Client: The target is a DUF2267 domain-containing protein from Carbonactinospora thermoautotrophica: MEYFDFVQRVARRTGLDFDSAEGVAVATLRTLADRLSPQEARQLLAQLPGELRGSVPVTRGVNPLDPQAFVCQVAETEHADRETAREHVQAVFTVVRETVSESEMAEVFEALGQEWTDLLGWRAKPHLG

The starting nanobody is: QVQLQESGGGLVQPGGSLRLSCSASGSISSIDRVGWYRQALGKQRELVANIFDSGKANYIDSVKGRFTISRDNAKNMVYLQMNSLKPEDTAVYFCNAKPDYSRSGGRPDEYWGQGTQVTVSS

The predicted pose of the binder on its target:
Amino acid sequence: MEYFDFVQRVARRTGLDFDSAEGVAVATLRTLADRLSPQEARQLLAQLPGELRGSVPVTRGVNPLDPQAFVCQVAETEHADRETAREHVQAVFTVVRETVSESEMAEVFEALGQEWTDLLGWRAKPHLG
Amino acid sequence: QVQLQESGGGLVQPGGSLRLSCSASGSISSIDRVGWYRQALGKQRELVANIFDSGKANYIDSVKGRFTISRDNAKNMVYLQMNSLKPEDTAVYFCNAKPDYSRSGGRPDEYWGQGTQVTVSS
């Protein structure tokens, strides 16, 4: 997926202008990269547009955020309330799911765990592997 | 601190061409992306095209194939070549520069020019 298309999809789902939607995407992706192992973060970012990848550093450690703590950290980064940040997180994950392979998305969900289902609203396909 | 100044606007007939230039008073080599926005009378300002320090350029659909953005960091210049101009391209065009996002997710400062008028009319 091209960079402009990615950001425009986030903008449509959030009702934000292009520049604000990019900031929202970067905030969620940085928090996600910190939540994943360095290997998992690099694999995910390799399937995202290069312009976004350049804005998302991969750290050495894992920050084991649960879904609530994840949303709170995104809210702090965006200087937004938790409800708004939650909607932004959901929008960005939806566009990531449209961008990356099903196998990569399944690996991300496995790394996050079952407690993330309510936040992300995803369903794994039966017998994905 | 960076100050931006646009030039190259004017009156042109439909199907004509213009080249906009944006001169920066400081180095743009540390600027993550530079771009052109436009604002038609009575409308909100909209992004038209941007270009990253990597050289990757992006365009809105209505200008793809007609407009080309380019960046010369050594000269602190940004250009917008506008071909096959249409009356709907009539607007004030603004140069914009956005530095990198700060470490820890702080908001980047951005810089705007004063704008240059482009009018496409017979």

Where do they meet, numbering each chain sequentially?

Consultant: All structures and binding effects here are computed, with no experimental measurements behind them. The site is mostly helical, with an aromatic patch at target Tyr3 and Phe4 and acids at Glu2, Asp19, Glu22 and Glu51. Nanobody Leu47, Phe52, Asn58 and Ile60 cover the patch, while Arg33, Lys56 and Lys98 pair with the acids.

Client: What happens with Arg33Asn in CDR1? The arginine forms a salt bridge with target Glu22.

Consultant: It is predicted to impair binding severely, and no reliable pose emerges. Asparagine is shorter and neutral, so it probably cannot replace that charge pair. The starting design remains the current lead.

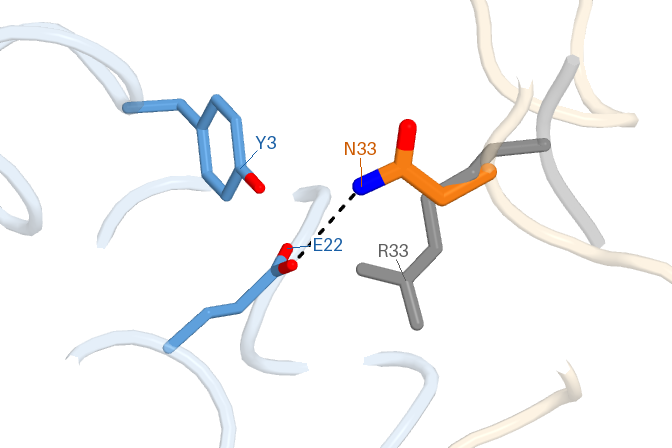
Arg33Asn near target Tyr3 and Glu22, with the old side chain gray, the new one orange and target residues blue. In every panel, a dashed line is a polar contact in that particular model; some don't hold up in repeat predictions, and the text doesn't count them.

Client: And Arg33His with Tyr101Asn? Besides the same bridge, this involves a CDR3 tyrosine resting on target Gly23.

Consultant: The pair is also predicted to impair binding greatly, leaving the placement uncertain. Histidine is mostly uncharged, and asparagine offers less packing surface than tyrosine. Either could be responsible.

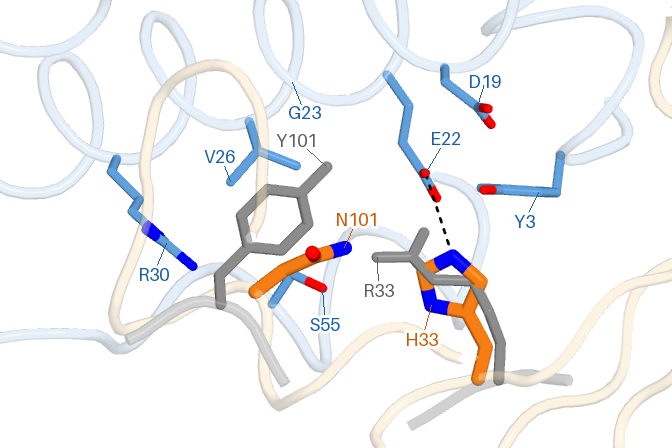
Tyr101Asn and Arg33His, with target residues including Glu22, Gly23 and Val26.

Client: What about Arg33Asn with Lys56Asp? Lys56, in CDR2, bridges to target Glu2 and Glu51.

Consultant: This mutant is predicted to impair binding and has no dependable pose. Aspartate would face like charges, but Arg33Asn is damaging alone, and the pair is actually less harmful, for reasons the contacts don't reveal.

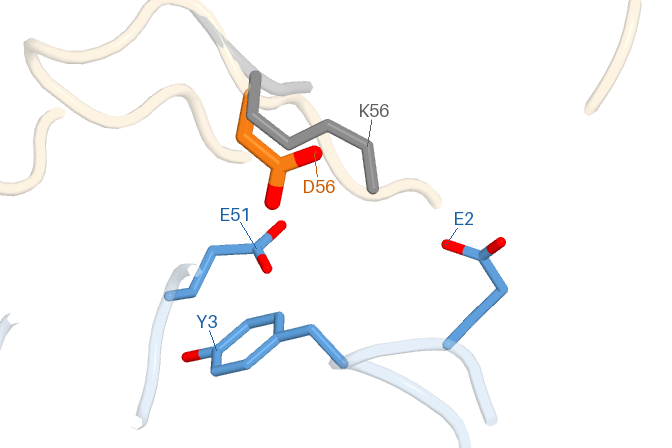
Lys56Asp laid onto the starting pose, near target Glu2, Tyr3 and Glu51.

Client: How does Arg103Pro fare? That CDR3 arginine has no lasting contact with the target.

Consultant: It is predicted to improve binding substantially, and becomes the current lead. Proline only grazes target Arg30, but nanobody Asp100 gains a hydrogen bond to target Ser55, and Tyr101 now packs against and hydrogen-bonds to target Glu22. Proline may steady the loop in a useful shape, and removing a positive charge near Arg30 could also help.

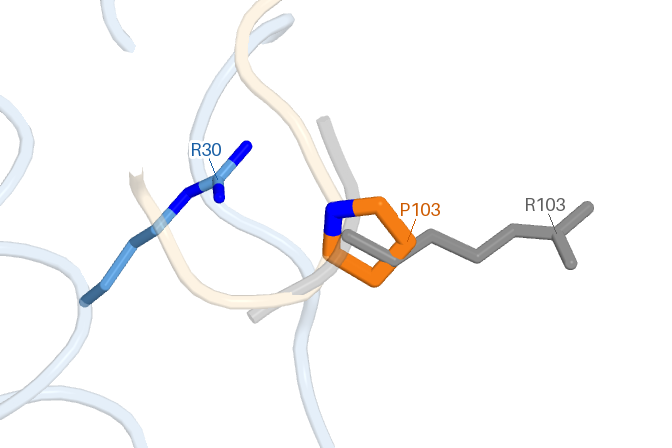
Arg103Pro beside target Arg30.

Client: Suppose we add Lys56Val and Gly105Ala. The lysine pairs with target Glu2 and Glu51, while the CDR3 glycine brushes target Arg30 and Thr77.

Consultant: Together they are predicted to impair binding sharply, with no convincing pose. Valine cannot form salt bridges, which is a plausible cause, though alanine might also restrict the loop.

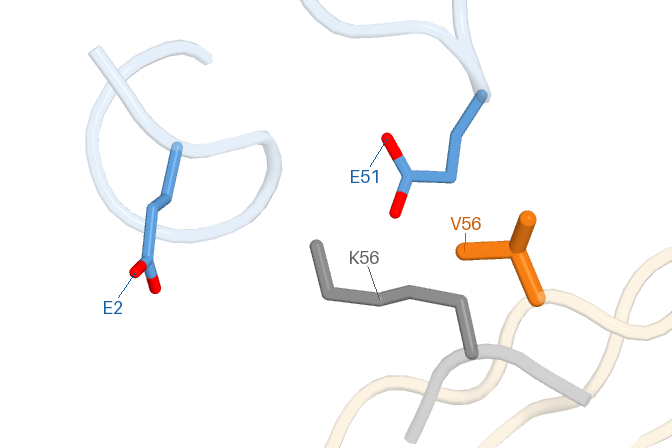
Lys56Val near target Glu2 and Glu51.

Client: What of Asn58Arg in CDR2? In the current lead, the asparagine lies against target Tyr3 and Phe4 and hydrogen-bonds to target Glu51.

Consultant: The mutation is predicted to impair binding heavily, and the pose becomes uncertain. Despite the nearby acid, arginine is probably too long for a place so closely fitted to the aromatic rings.

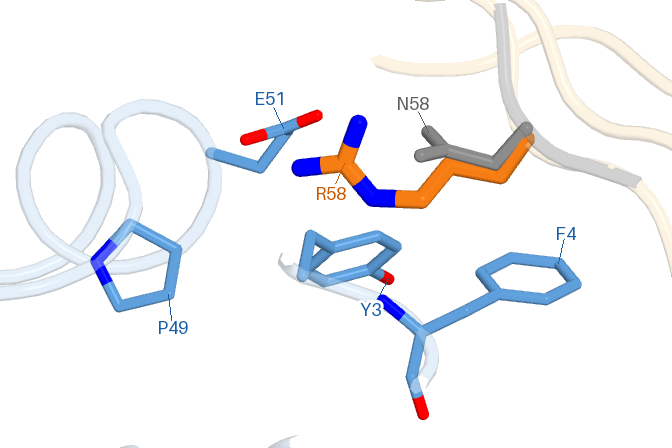
Asn58Arg laid onto the current lead's pose, among target Tyr3, Phe4, Pro49 and Glu51.

Client: How about Ile31Phe with Asp100Gly? Ile31, in CDR1, makes no steady contact, while Asp100 packs against and hydrogen-bonds to target Ser55.

Consultant: This combination is predicted to improve binding, so both mutations enter the current lead. Neither new residue holds a contact, but nanobody Arg33 gains a hydrogen bond to target Tyr3, and Tyr101 settles against target Ser55. Glycine may let its neighbour adjust while removing an acid near an acidic surface, although the credit cannot be divided.

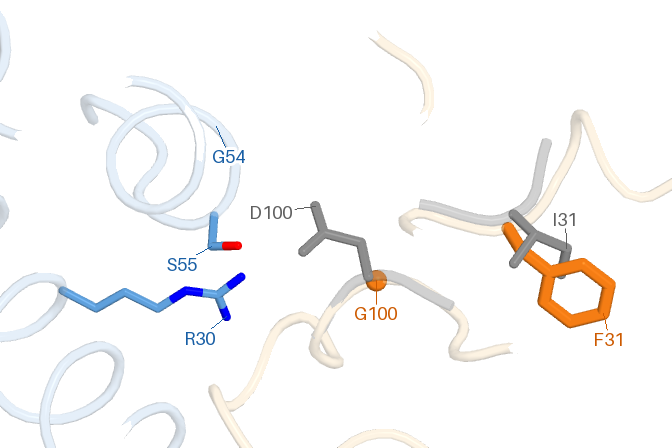
Asp100Gly and Ile31Phe, with target Arg30, Gly54 and Ser55.

Client: And Asp53Ser in CDR2 with Pro99Gly in CDR3? Neither original residue touches the target consistently.

Consultant: They too are predicted to improve binding, and both are carried forward. The replacements still make no steady contact. Nanobody Arg107 gains a hydrogen bond to target Ser20, while Tyr101 leaves target Ser55. A less negative surface or a freer CDR3 could explain the gain, but the contacts don't settle it.

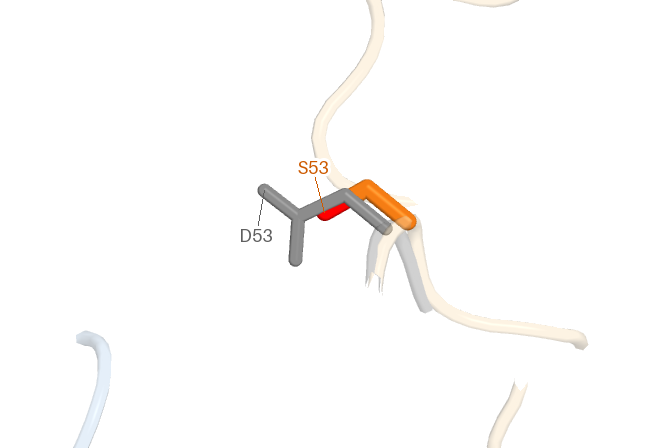
Asp53Ser, with no target residue close enough to be drawn.

Client: What do Arg33Leu and Asn50Val do? Arg33 now engages target Tyr3 and Glu22, and Asn50, in CDR2, sits against target Phe4.

Consultant: They are predicted to impair binding severely, with no reliable pose. Leucine can supply neither the hydrogen bond nor the salt bridge, consistent with the other Arg33 replacements. Valine's share is unknown.

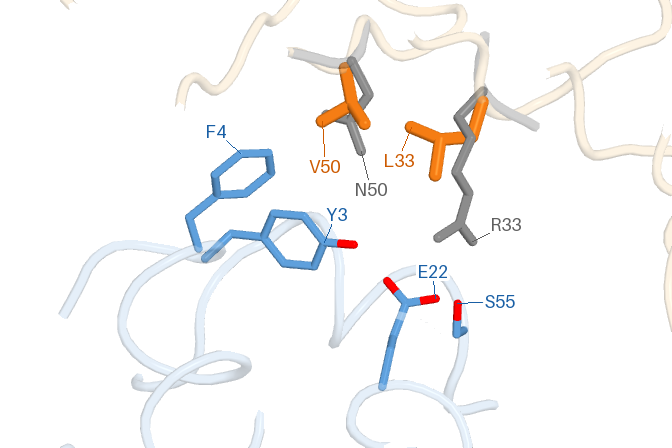
Arg33Leu and Asn50Val laid onto the current lead's pose, near target Tyr3, Phe4, Glu22 and Ser55.

Client: What about Asn58Val, where the asparagine contacts target Tyr3, Phe4 and Glu51?

Consultant: That mutation alone is predicted to impair binding greatly. Valine keeps the packing on Tyr3 but loses Phe4 and the hydrogen bond to Glu51, and nanobody Asn50 also comes away from Phe4. Taken with the arginine result, this suggests the position needs a side chain that is both compact and polar.

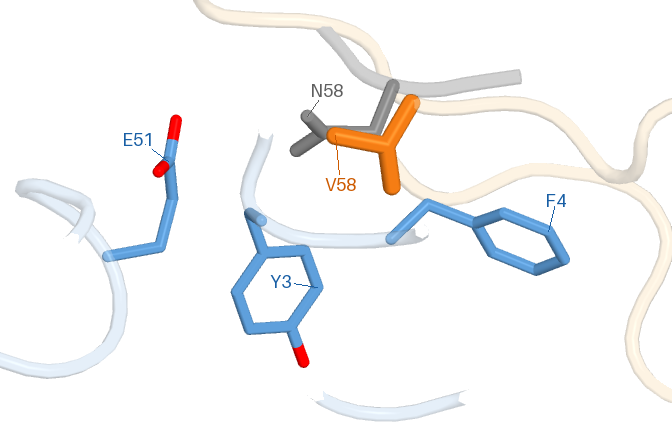
Asn58Val beside target Tyr3, Phe4 and Glu51.

Client: Consider Phe52Leu with Tyr101Gly. Phe52, in CDR2, leans on target Tyr3 and Glu51. Tyr101 covers target Glu22, Gly23 and Val26, hydrogen-bonding to Glu22 and the Gly23 backbone.

Consultant: This mutant is predicted to impair binding markedly, and cannot be placed with confidence. Glycine in a helix leaves an open surface where a ring can lie, so stripping away the tyrosine probably costs that fit. Losing the Phe52 ring may contribute too.

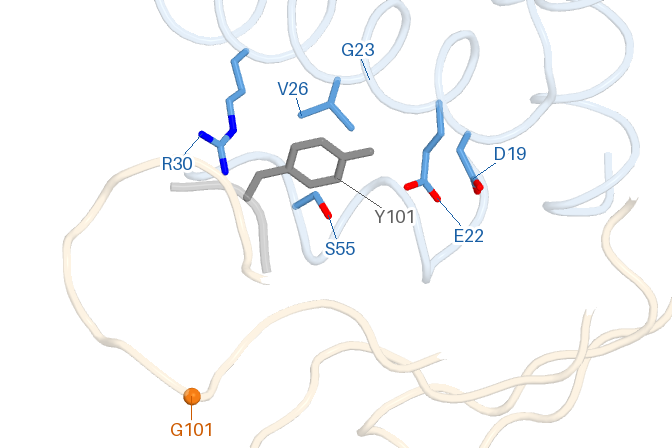
Tyr101Gly laid onto the current lead's pose, with target residues including Glu22, Gly23 and Val26.

Client: And Phe52His with Ser104His? The phenylalanine packs against target Tyr3 and Glu51, while the CDR3 serine only skims target Thr77.

Consultant: These are predicted to impair binding by a wide margin. His52 keeps Glu51 but loses Tyr3, nanobody Arg33 loses its hydrogen bond to Tyr3, and His104 finds no steady partner. A smaller, more polar ring may support the target's tyrosine poorly, though His104 could share the blame.

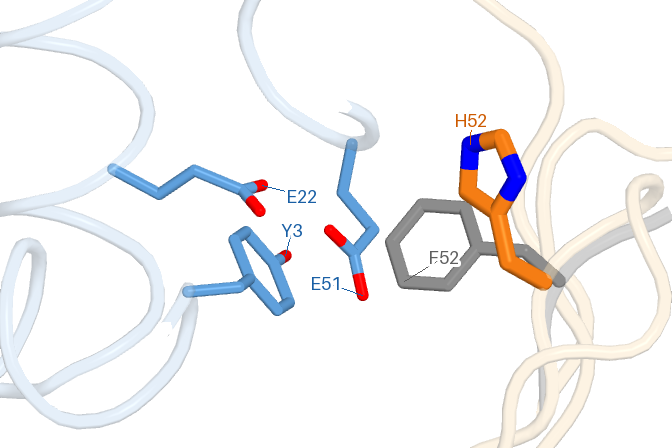
Phe52His near target Tyr3, Glu22 and Glu51.

Client: How do Tyr59Asn and Arg107Lys compare? Tyr59, in CDR2, has a marginal contact with target Phe4, and Arg107 hydrogen-bonds to target Ser20.

Consultant: They are predicted to leave binding essentially unchanged, so the current lead stays. Asn59 still brushes Phe4, and Lys107 has no lasting contact. The bond to Ser20 therefore looks dispensable, at least with the positive charge retained.

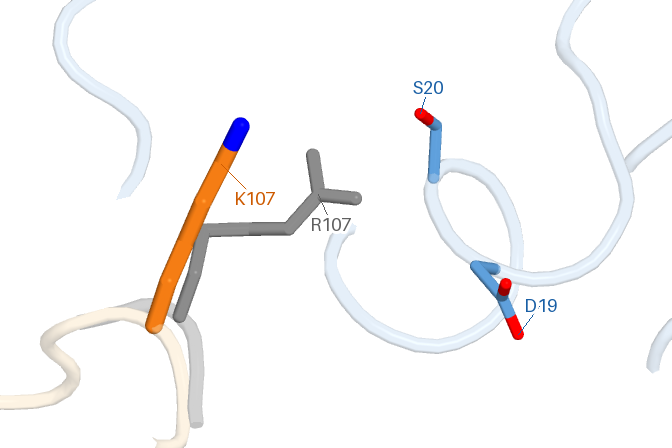
Arg107Lys near target Asp19 and Ser20.

Client: What about Lys56Arg with Lys98His? Lys56 bridges to target Glu2 and Glu51, and Lys98, in CDR3, to target Asp19.

Consultant: The pair is predicted to impair binding severely, without a dependable pose. Arginine keeps the charge but changes the shape, while histidine largely gives up both charge and reach. I suspect the histidine, but this mutant cannot separate them.

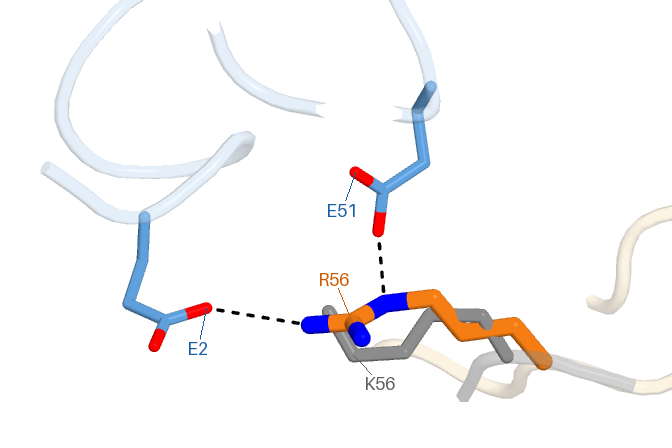
Lys56Arg beside target Glu2 and Glu51.

Client: And Lys98Asn alone, at that bridge to target Asp19?

Consultant: It is predicted to impair binding greatly. Asparagine makes no steady contact, and the losses spread: nanobody Tyr101 releases target Glu22, and Arg107 releases target Ser20. The salt bridge seems to hold much of CDR3 in position.

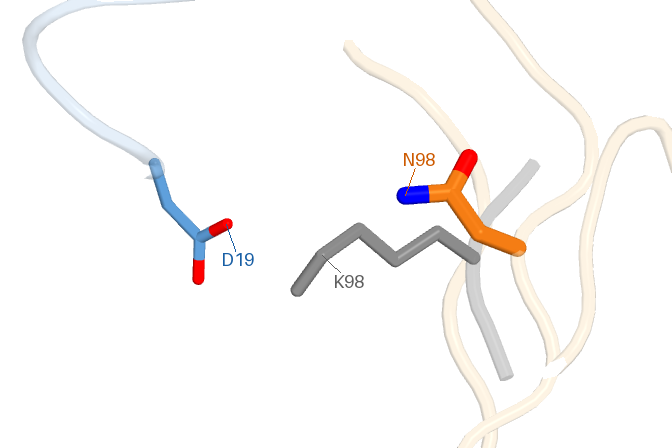
Lys98Asn near target Asp19.

Client: What does Lys98Asp do in place of the same bridge?

Consultant: Reversing the charge is likewise predicted to impair binding heavily, and no credible pose remains. Aspartate would probably repel target Asp19, which already has nanobody Glu110 close by. All these replacements point to a need for a long, positive side chain.

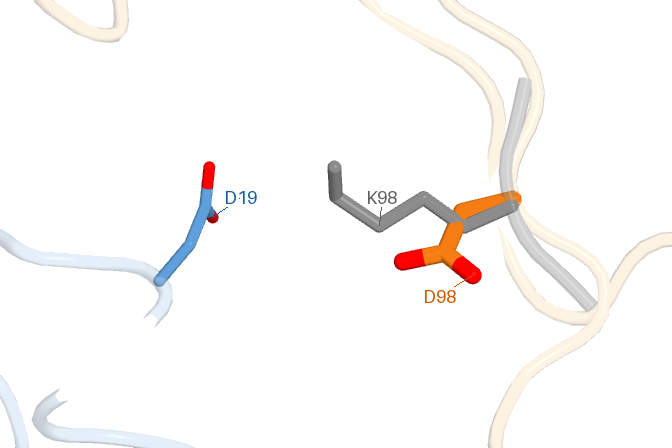
Lys98Asp laid onto the current lead's pose, near target Asp19.

Client: How about Phe52Leu with Arg107Gln? The old residues contact target Tyr3 and Glu51, and target Ser20, respectively.

Consultant: This mutant is predicted to impair binding substantially. Leucine still packs against Tyr3 and Glu51, and glutamine grazes target Thr77, but the pose shifts. Nanobody Arg33 gains packing on target Tyr3 and Glu22, and framework Arg45 bridges to target Asp17. Meanwhile, nanobody Tyr37 loses its hydrogen bond to target Asp19, Asn50 leaves target Phe4, and Lys56 loses its bridge to target Glu51. Either the missing ring or the missing charge could unseat the nanobody.

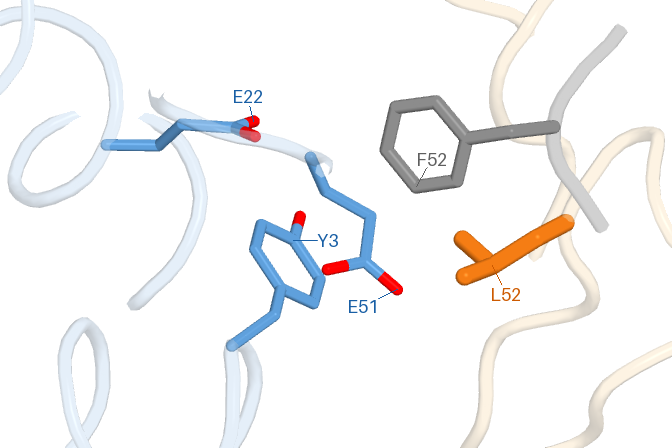
Phe52Leu near target Tyr3, Glu22 and Glu51.

Client: Which design comes out best overall?

Consultant: The one carrying Ile31Phe, Asp53Ser, Pro99Gly, Asp100Gly and Arg103Pro. It has a confidently modelled interface and is predicted to bind far better than the start. Its sequence is: QVQLQESGGGLVQPGGSLRLSCSASGSISSFDRVGWYRQALGKQRELVANIFSSGKANYIDSVKGRFTISRDNAKNMVYLQMNSLKPEDTAVYFCNAKGGYSPSGGRPDEYWGQGTQVTVSS

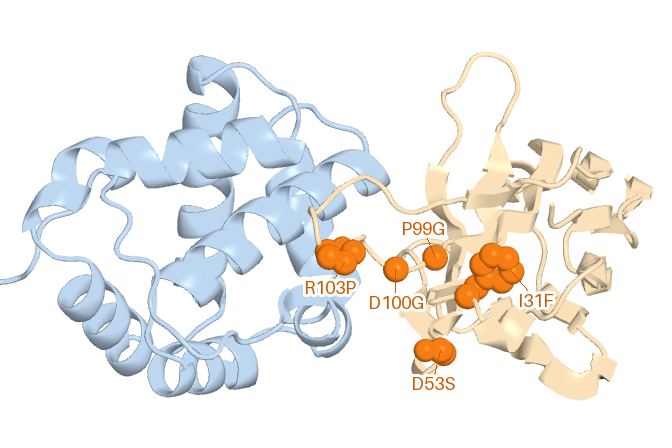
The whole final complex, with the target pale blue, the nanobody pale orange and side chains that differ from the start as orange spheres.

Client: So what does this target want from a binder?

Consultant: The predictions favor long, positive side chains facing its acids: Arg33 for target Glu22, Lys98 for target Asp19 and, on less direct evidence, Lys56 for target Glu2 and Glu51. Around target Tyr3 and Phe4, they favor compact, polar Asn58 and probably aromatic Phe52, while the Tyr101 ring suits the helix at target Gly23. Framework Tyr37, Leu47 and Ile60 also contribute contacts, but are untested.

The predicted gains come from mutations that make little or no contact themselves, such as proline at nanobody position 103, apparently by shaping loops or adjusting charge. The changes to avoid are neutralizing or reversing the salt-bridging residues, putting a long or hydrophobic side chain at position 58, and probably replacing the rings at 52 and 101.